# Pairing a minibinder with the strand edges of desulfoferrodoxin

Exposed β-strand edges pose a double chemical problem: their backbone groups need hydrogen-bond partners, while the side chains beside them need a surface to pack against. This site on desulfoferrodoxin from Oscillospiraceae offered two such edges, flanked by aromatic, aliphatic and acidic residues. All structures and binding outcomes here were predicted by computation, and none was measured in an assay.

Target sequence: MRQTKESLQFLTSDQCPGFAIVPWGLDAPLMCCGQQLQKLVPGQVDAAVEKHQPVVLRQDDTVTVEVGQNHHPMGEEHLIDWVFLQTDCGGHYHLLTAQSQPVCQFVLAPGESPVAVYAHCNLHGLWRQDI

Starting binder sequence: QYELKDRGSVAVADPFRNKNGEIAFVILPRMPDKDKENSGRFYVYEDDDDELYLELEISKKKR

In the 63-residue starting binder, the third strand paired with target I21, and the fourth with target G91, Y93 and L95. Each step applied script-chosen mutations to the incumbent, the best design so far, and was judged against it.

## The paired strands and their connecting loop

Step 1. As a result of N18->R/P29->V/I58->S, predicted affinity was lost. Binder P29 had rested against target F19, I21, Y93 and L95, while binder N18 and I58 only grazed the target. The variant could not be placed with confidence, so the loss could not be traced to any one mutation. The incumbent stayed.

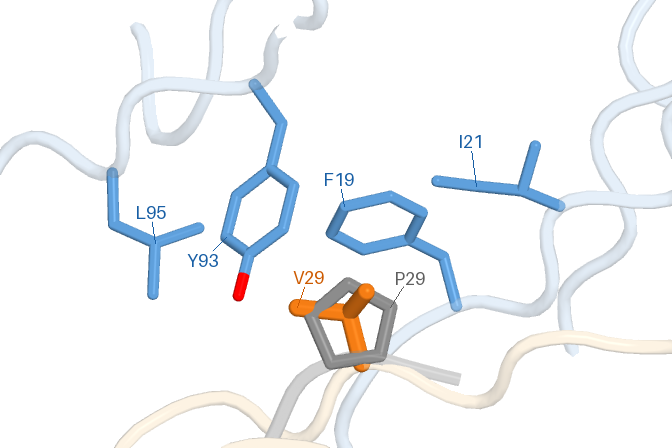
P29->V beside target F19, I21, Y93 and L95, with the old side chain gray, the new one orange and target residues blue. Each close-up shows one of several predicted models, with close polar atoms joined by dashes; the text counts only contacts that most of the models share.

Step 2. K36->Y/N38->Q/R63->Q was flagged for a predicted affinity gain and became the incumbent. Binder Q38 kept the backbone pairing and packing with target L95, and its longer side chain reached target Y93, adding packing and a hydrogen bond. Binder Q63 newly leaned on target Q99, while Y36, like the lysine, only brushed target T97. The added contacts may have helped, but no mutation was tested separately.

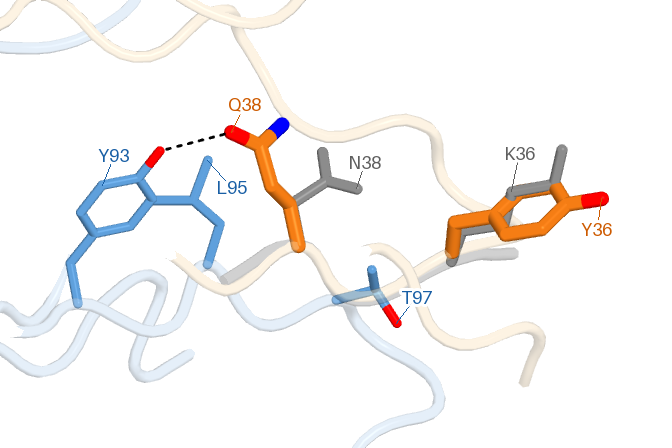
N38->Q and K36->Y with target Y93, L95 and T97.

Step 3. The predicted binding verdict on Y36->H was a large improvement, and it was carried forward. Neither ring made more than glancing contact with target T97, so direct contacts did not explain the gain. Elsewhere, binder I23 settled against target W24 and binder I27 against target I21. Histidine may have favored a loop shape that seated the strands better.

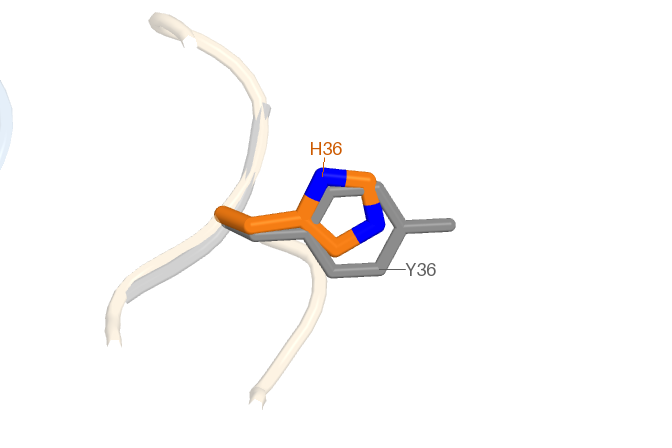
Y36->H, with no target residue near enough to be drawn.

Step 4. With P29->V/V44->F, much predicted affinity was lost, and the incumbent stood. Valine has the backbone NH that proline lacks, and binder V29 gained a backbone hydrogen bond with target F19, though it lost packing on target I21. Binder F44 traded valine's contacts with target M1 and W24 for target G90. Binder I23 and F25 also left target W24, and losing cover on that tryptophan may have outweighed the new bond.

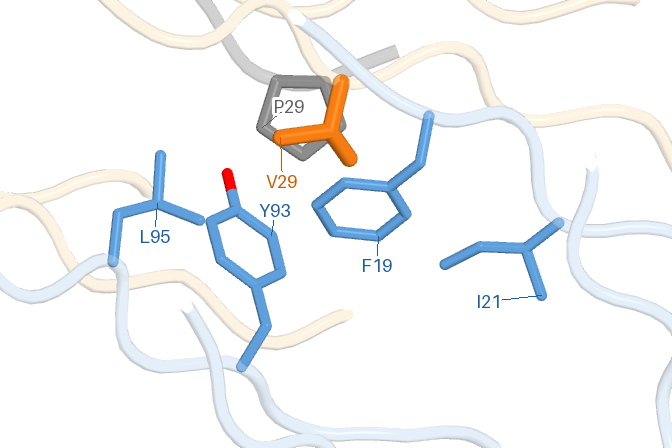
P29->V among target F19, I21, Y93 and L95.

Step 5. R30->D/K34->R/E46->R raised a flag for a predicted affinity loss and was dropped. None of these binder positions had more than a marginal contact before or after. Binder I23 and F25 again came away from target W24, suggesting that the two charge reversals or the loop mutation had indirectly shifted the binder.

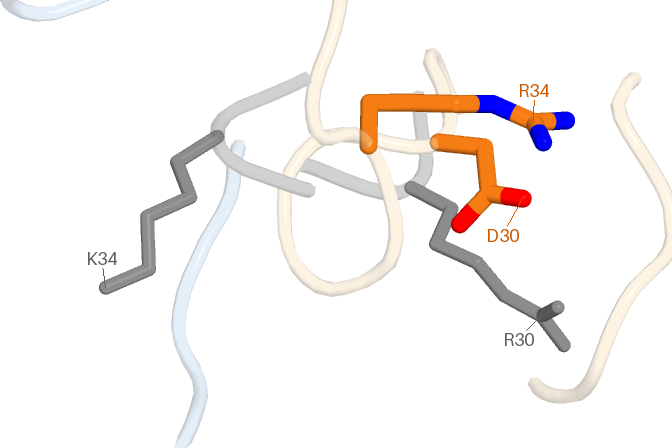
K34->R and R30->D, with the old binder laid onto the new pose and no target residue close enough to show.

Step 6. For A24->R/P29->V, the verdict was improved binding in the prediction, making this the incumbent. Binder A24 had scarcely reached target L26, whereas R24 formed a salt bridge with target D27, hydrogen-bonded to the backbone of target W24 and packed on target G25. Binder V29 bonded to the backbone of target F19 while keeping all of proline's packing partners. Arginine suited this acidic loop, although binder E22 now also sat near target D27. Since V29 had appeared in losing combinations too, its own contribution remained uncertain.

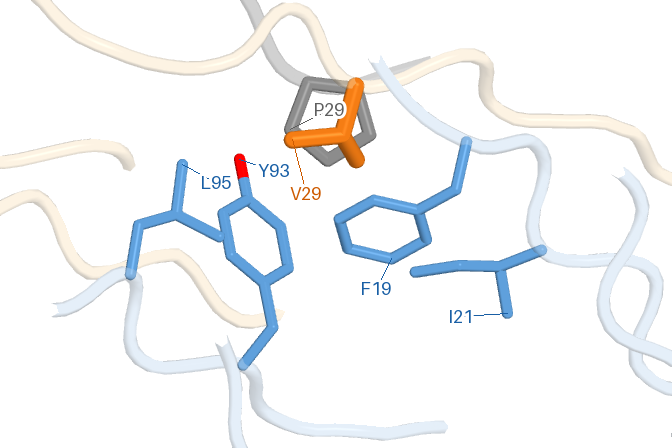
P29->V against target F19, I21, Y93 and L95.

## The flanks of the sheet

Step 7. M31->R/V44->F cost predicted affinity and was not kept. Binder M31 had packed on target F19 and D81; arginine exchanged this for hydrogen bonds to the backbone of target D81 and L96. Binder F44 contacted target P23, W24 and G90 but lost target M1, and binder N18 let go of target D27. Either mutation could have been responsible.

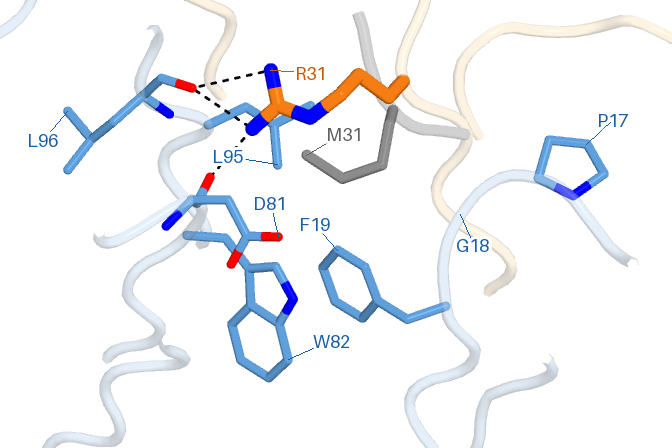
M31->R near target F19, D81, W82, L95 and L96.

Step 8. The flag on D6->N/Y43->R read as no real change in predicted affinity, so the incumbent remained. Binder position 6 had no stable target contact in either form. Binder Y43 had packed on target A109 and E112, and R43 lay against target C89 instead. Despite its charge, it formed no salt bridge with target E112.

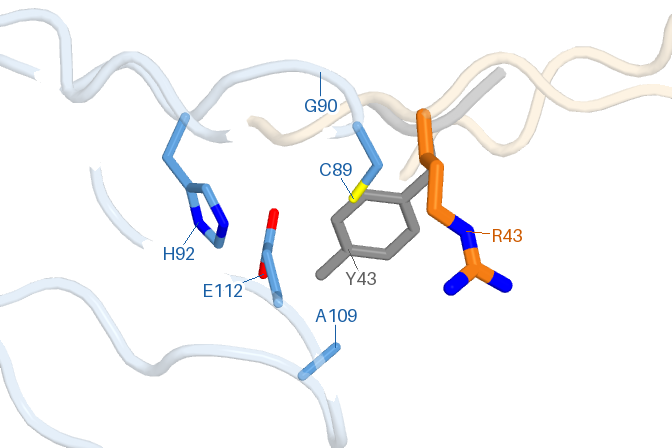
Y43->R with target C89, G90, H92, A109 and E112.

Step 9. The verdict on M31->R alone was worsened predicted binding, and it was discarded. Binder R31 again bonded to the backbone of target D81 and L96, and also touched target L95. Methionine's packing on target F19 disappeared, as did the contacts of binder V29 with target I21 and binder P32 with target L95. Polar bonds that must compete with water apparently did not repay the lost nonpolar packing here.

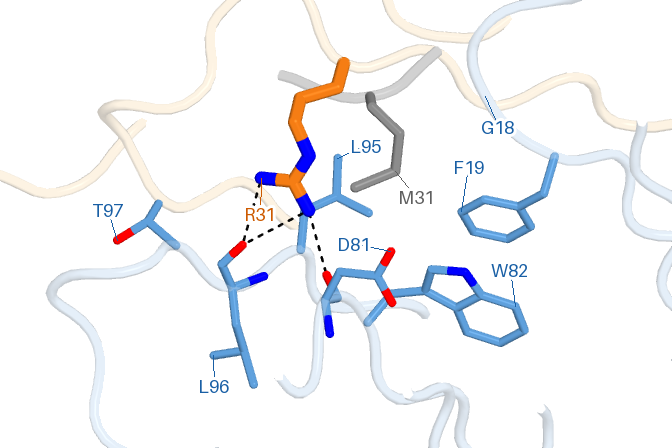
M31->R beside target F19, D81, L95 and L96.

Step 10. As a result of I23->P/R30->N/S39->V, predicted affinity fell sharply, and the incumbent held. Binder I23 had covered target M1 and W24; proline, which fits poorly in most strand positions, kept no lasting contact. Binder V39 packed on target H94 as serine had, and position 30 stayed peripheral. The proline was a plausible cause, but was not isolated.

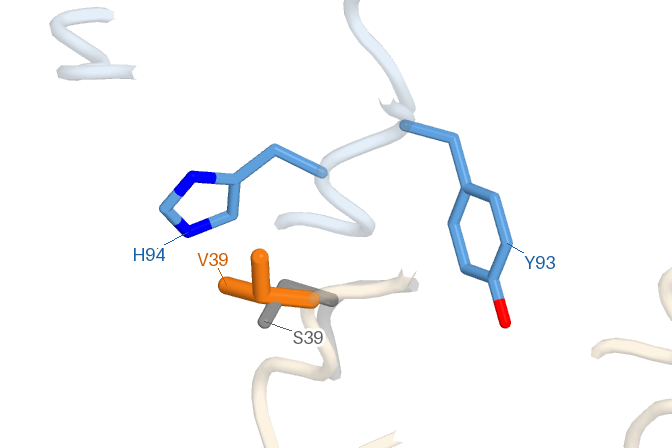
S39->V next to target Y93 and H94.

Step 11. V44->F on its own was flagged for a predicted affinity loss and set aside. Binder F44 kept the backbone bond with target C89 and the contact with target W24, but swapped target M1 for P23 and G90. Farther away, binder Y2 left target L30 and binder N18 lost its hydrogen bond to target D27. The large ring probably fitted this corner less well than valine and nudged the binder out of position.

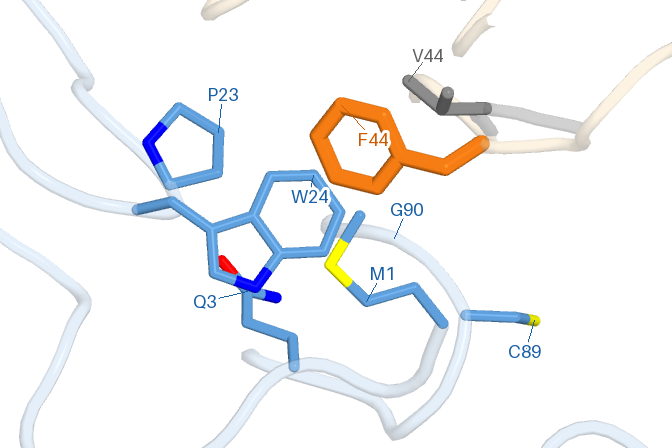
V44->F among target M1, P23, W24, C89 and G90.

## The hydrophobic center and its rim

Step 12. The modelled verdict on L28->I/F42->Q was far worse binding, with no reliable placement of the variant, and the incumbent stayed. Binder L28 had packed on target F19 and A20. Binder F42 had filled a hydrophobic patch formed by target I21, P23, F84, G90 and G91, where glycines let a flat ring lie close. A polar glutamine would suit that patch poorly, although the branched isoleucine may have contributed too.

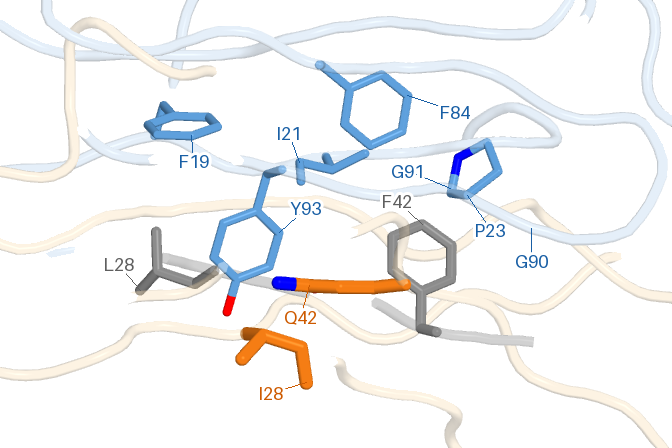
F42->Q and L28->I laid onto the earlier design's pose, with target F19, I21, P23, F84, G90 and G91.

Step 13. R30->N alone lost a great deal of predicted affinity and was not retained. Binder R30 had only skimmed target P17, G18 and L95, and asparagine still skimmed the last two, so local contacts did not account for the drop. At a distance, binder N18 lost its hold on target D27. Arginine may have supported the binder's own strand or charge balance. This mutation could also have explained much of step 10.

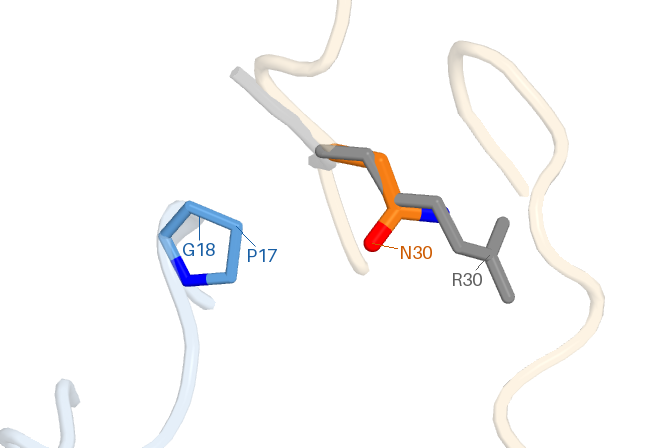
R30->N near target P17 and G18.

Step 14. M31->R/Y43->R was flagged as leaving predicted affinity about the same, and did not displace the incumbent. Binder R31 again traded packing on target F19 for bonds to the backbone of target D81 and L96, while binder R43 moved from target A109 and E112 to C89. R43 seemed to offset the penalty seen in step 9, though the contacts did not show how.

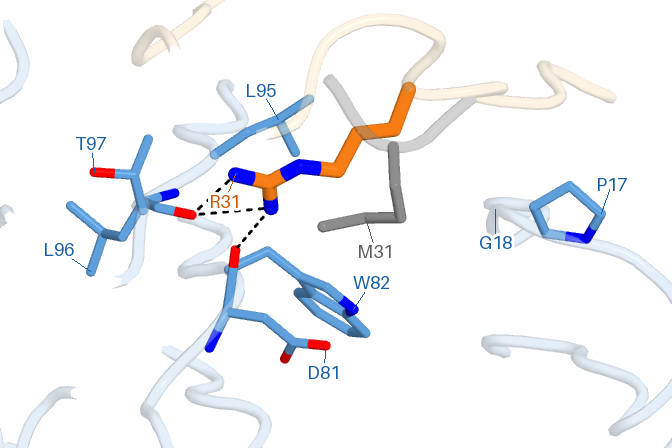
M31->R with target D81, W82, L95 and L96.

Step 15. The verdict on N18->D/Y43->R was steady predicted binding, and the incumbent was kept. Binder N18 had hydrogen-bonded to target D27; aspartate put a like charge there instead, and binder R24 lost its salt bridge. Binder R43 again lay on target C89. New hydrogen bonds from binder Y2 to target D27 and binder R24 to the backbone of target G25 may have compensated.

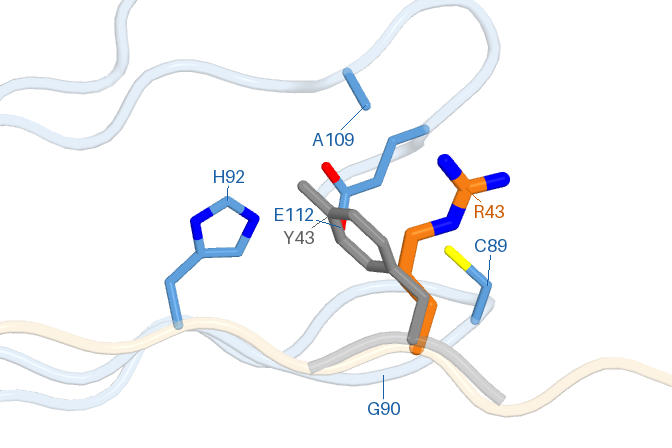
Y43->R beside target C89, H92, A109 and E112.

Step 16. As a result of V26->A/M31->R/V44->F, predicted affinity dropped steeply, and the variant was discarded. Binder V26 had packed on target V22 and L30, which alanine could hardly reach. Binder R31 and F44 again gave up target F19 and M1, respectively. The loss exceeded that of the same pair in step 7, suggesting that valine's bulk at position 26 mattered.

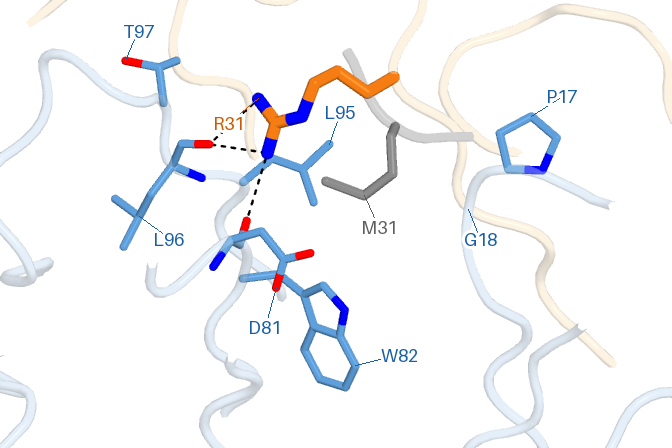
M31->R near target G18, D81, L95 and L96.

## The face along target H92 to L96

Step 17. Q38->A/Y43->R was flagged as roughly neutral for predicted affinity, leaving the incumbent in place. Binder A38 preserved both the backbone bond and the packing with target L95, and binder R43 again shifted to target C89. Glutamine's contacts with target Y93 had already vanished in step 6, which may explain why shortening it was tolerated.

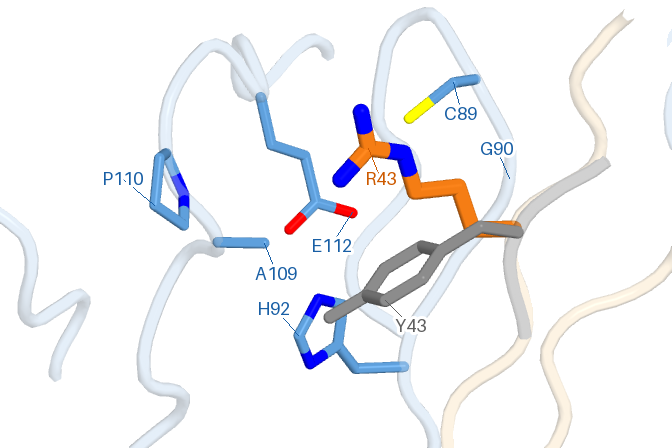
Y43->R with target C89, A109, P110 and E112.

Step 18. The predicted binding verdict on I27->F/Q38->W/R41->K was worse, and these mutations were dropped. Binder F27 kept its pairing with target I21 and added packing on target Y93, while binder W38 and K41 retained contact with target L95 and H92. However, binder V26 left target V22, binder V29 left target I21, and binder E37 lost its bond to target H94. The added aromatic bulk may have crowded the paired strands.

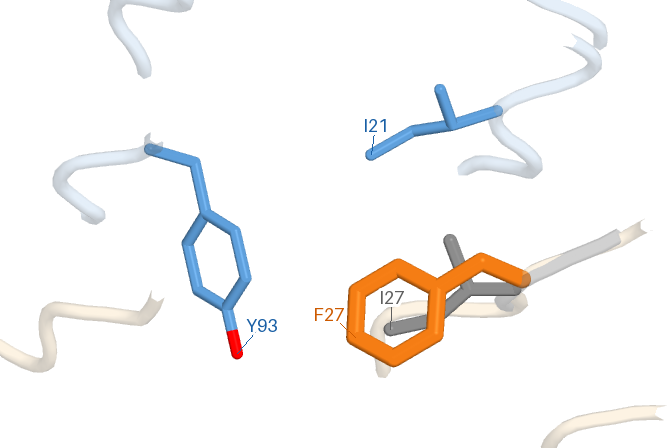
I27->F against target I21 and Y93.

Step 19. With R30->D/E37->L/E46->L, predicted affinity was lost, and the incumbent stayed. Binder E37 had hydrogen-bonded to target H94 and S100 and packed on target L96; leucine kept none of these interactions. Binder L46 gained packing on target M1 and W24, and D30 remained marginal. Losing the polar bonds or replacing R30 could each have outweighed that gain.

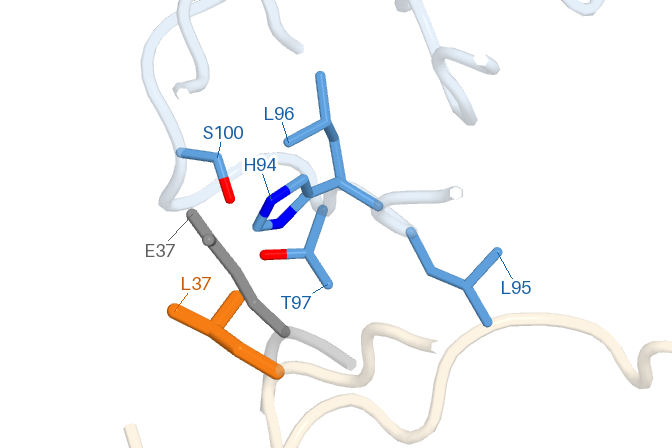
E37->L with target H94, L96, T97 and S100.

## What the target asked of a binder

The best design came from step 6 and differed from the start by A24->R/P29->V/K36->H/N38->Q/R63->Q. It had a confidently modelled interface and was predicted to bind far better than the starting binder.

Final binder sequence: QYELKDRGSVAVADPFRNKNGEIRFVILVRMPDKDHEQSGRFYVYEDDDDELYLELEISKKKQ

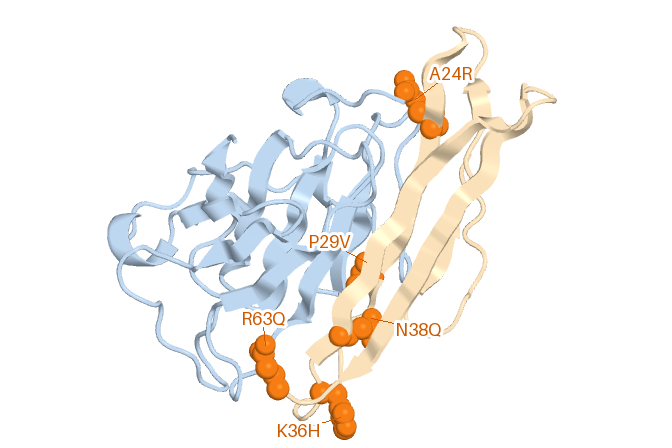
The final complex, with the target pale blue, the binder pale orange and side chains differing from the start as orange spheres.

The predictions favored backbone pairing along both edges: binder I27 and V29 with target I21 and F19, and binder Q38, G40, F42 and V44 with target L95, Y93, G91 and C89. Around that frame they favored fitted nonpolar side chains, with binder F42 over the glycine-lined patch, V26 on target V22 and L30, L28 and M31 on target F19, and I23 and compact V44 on target M1 and W24.

At the rim, the favored design placed binder R24 by target D27 and binder E37 by target H94 and S100, though neither was tested alone. Binder H36 and R30 mattered greatly despite minimal contact, while positions 38 and 43 tolerated alanine and arginine in combination.

The clearest mutations to avoid were R30->N, V44->F and, on its own, M31->R. With less certainty, the predictions also disfavored a polar residue at binder position 42, proline at 23, alanine at 26, aspartate at 30, leucine at 37, and added aromatic bulk at 27 and 38.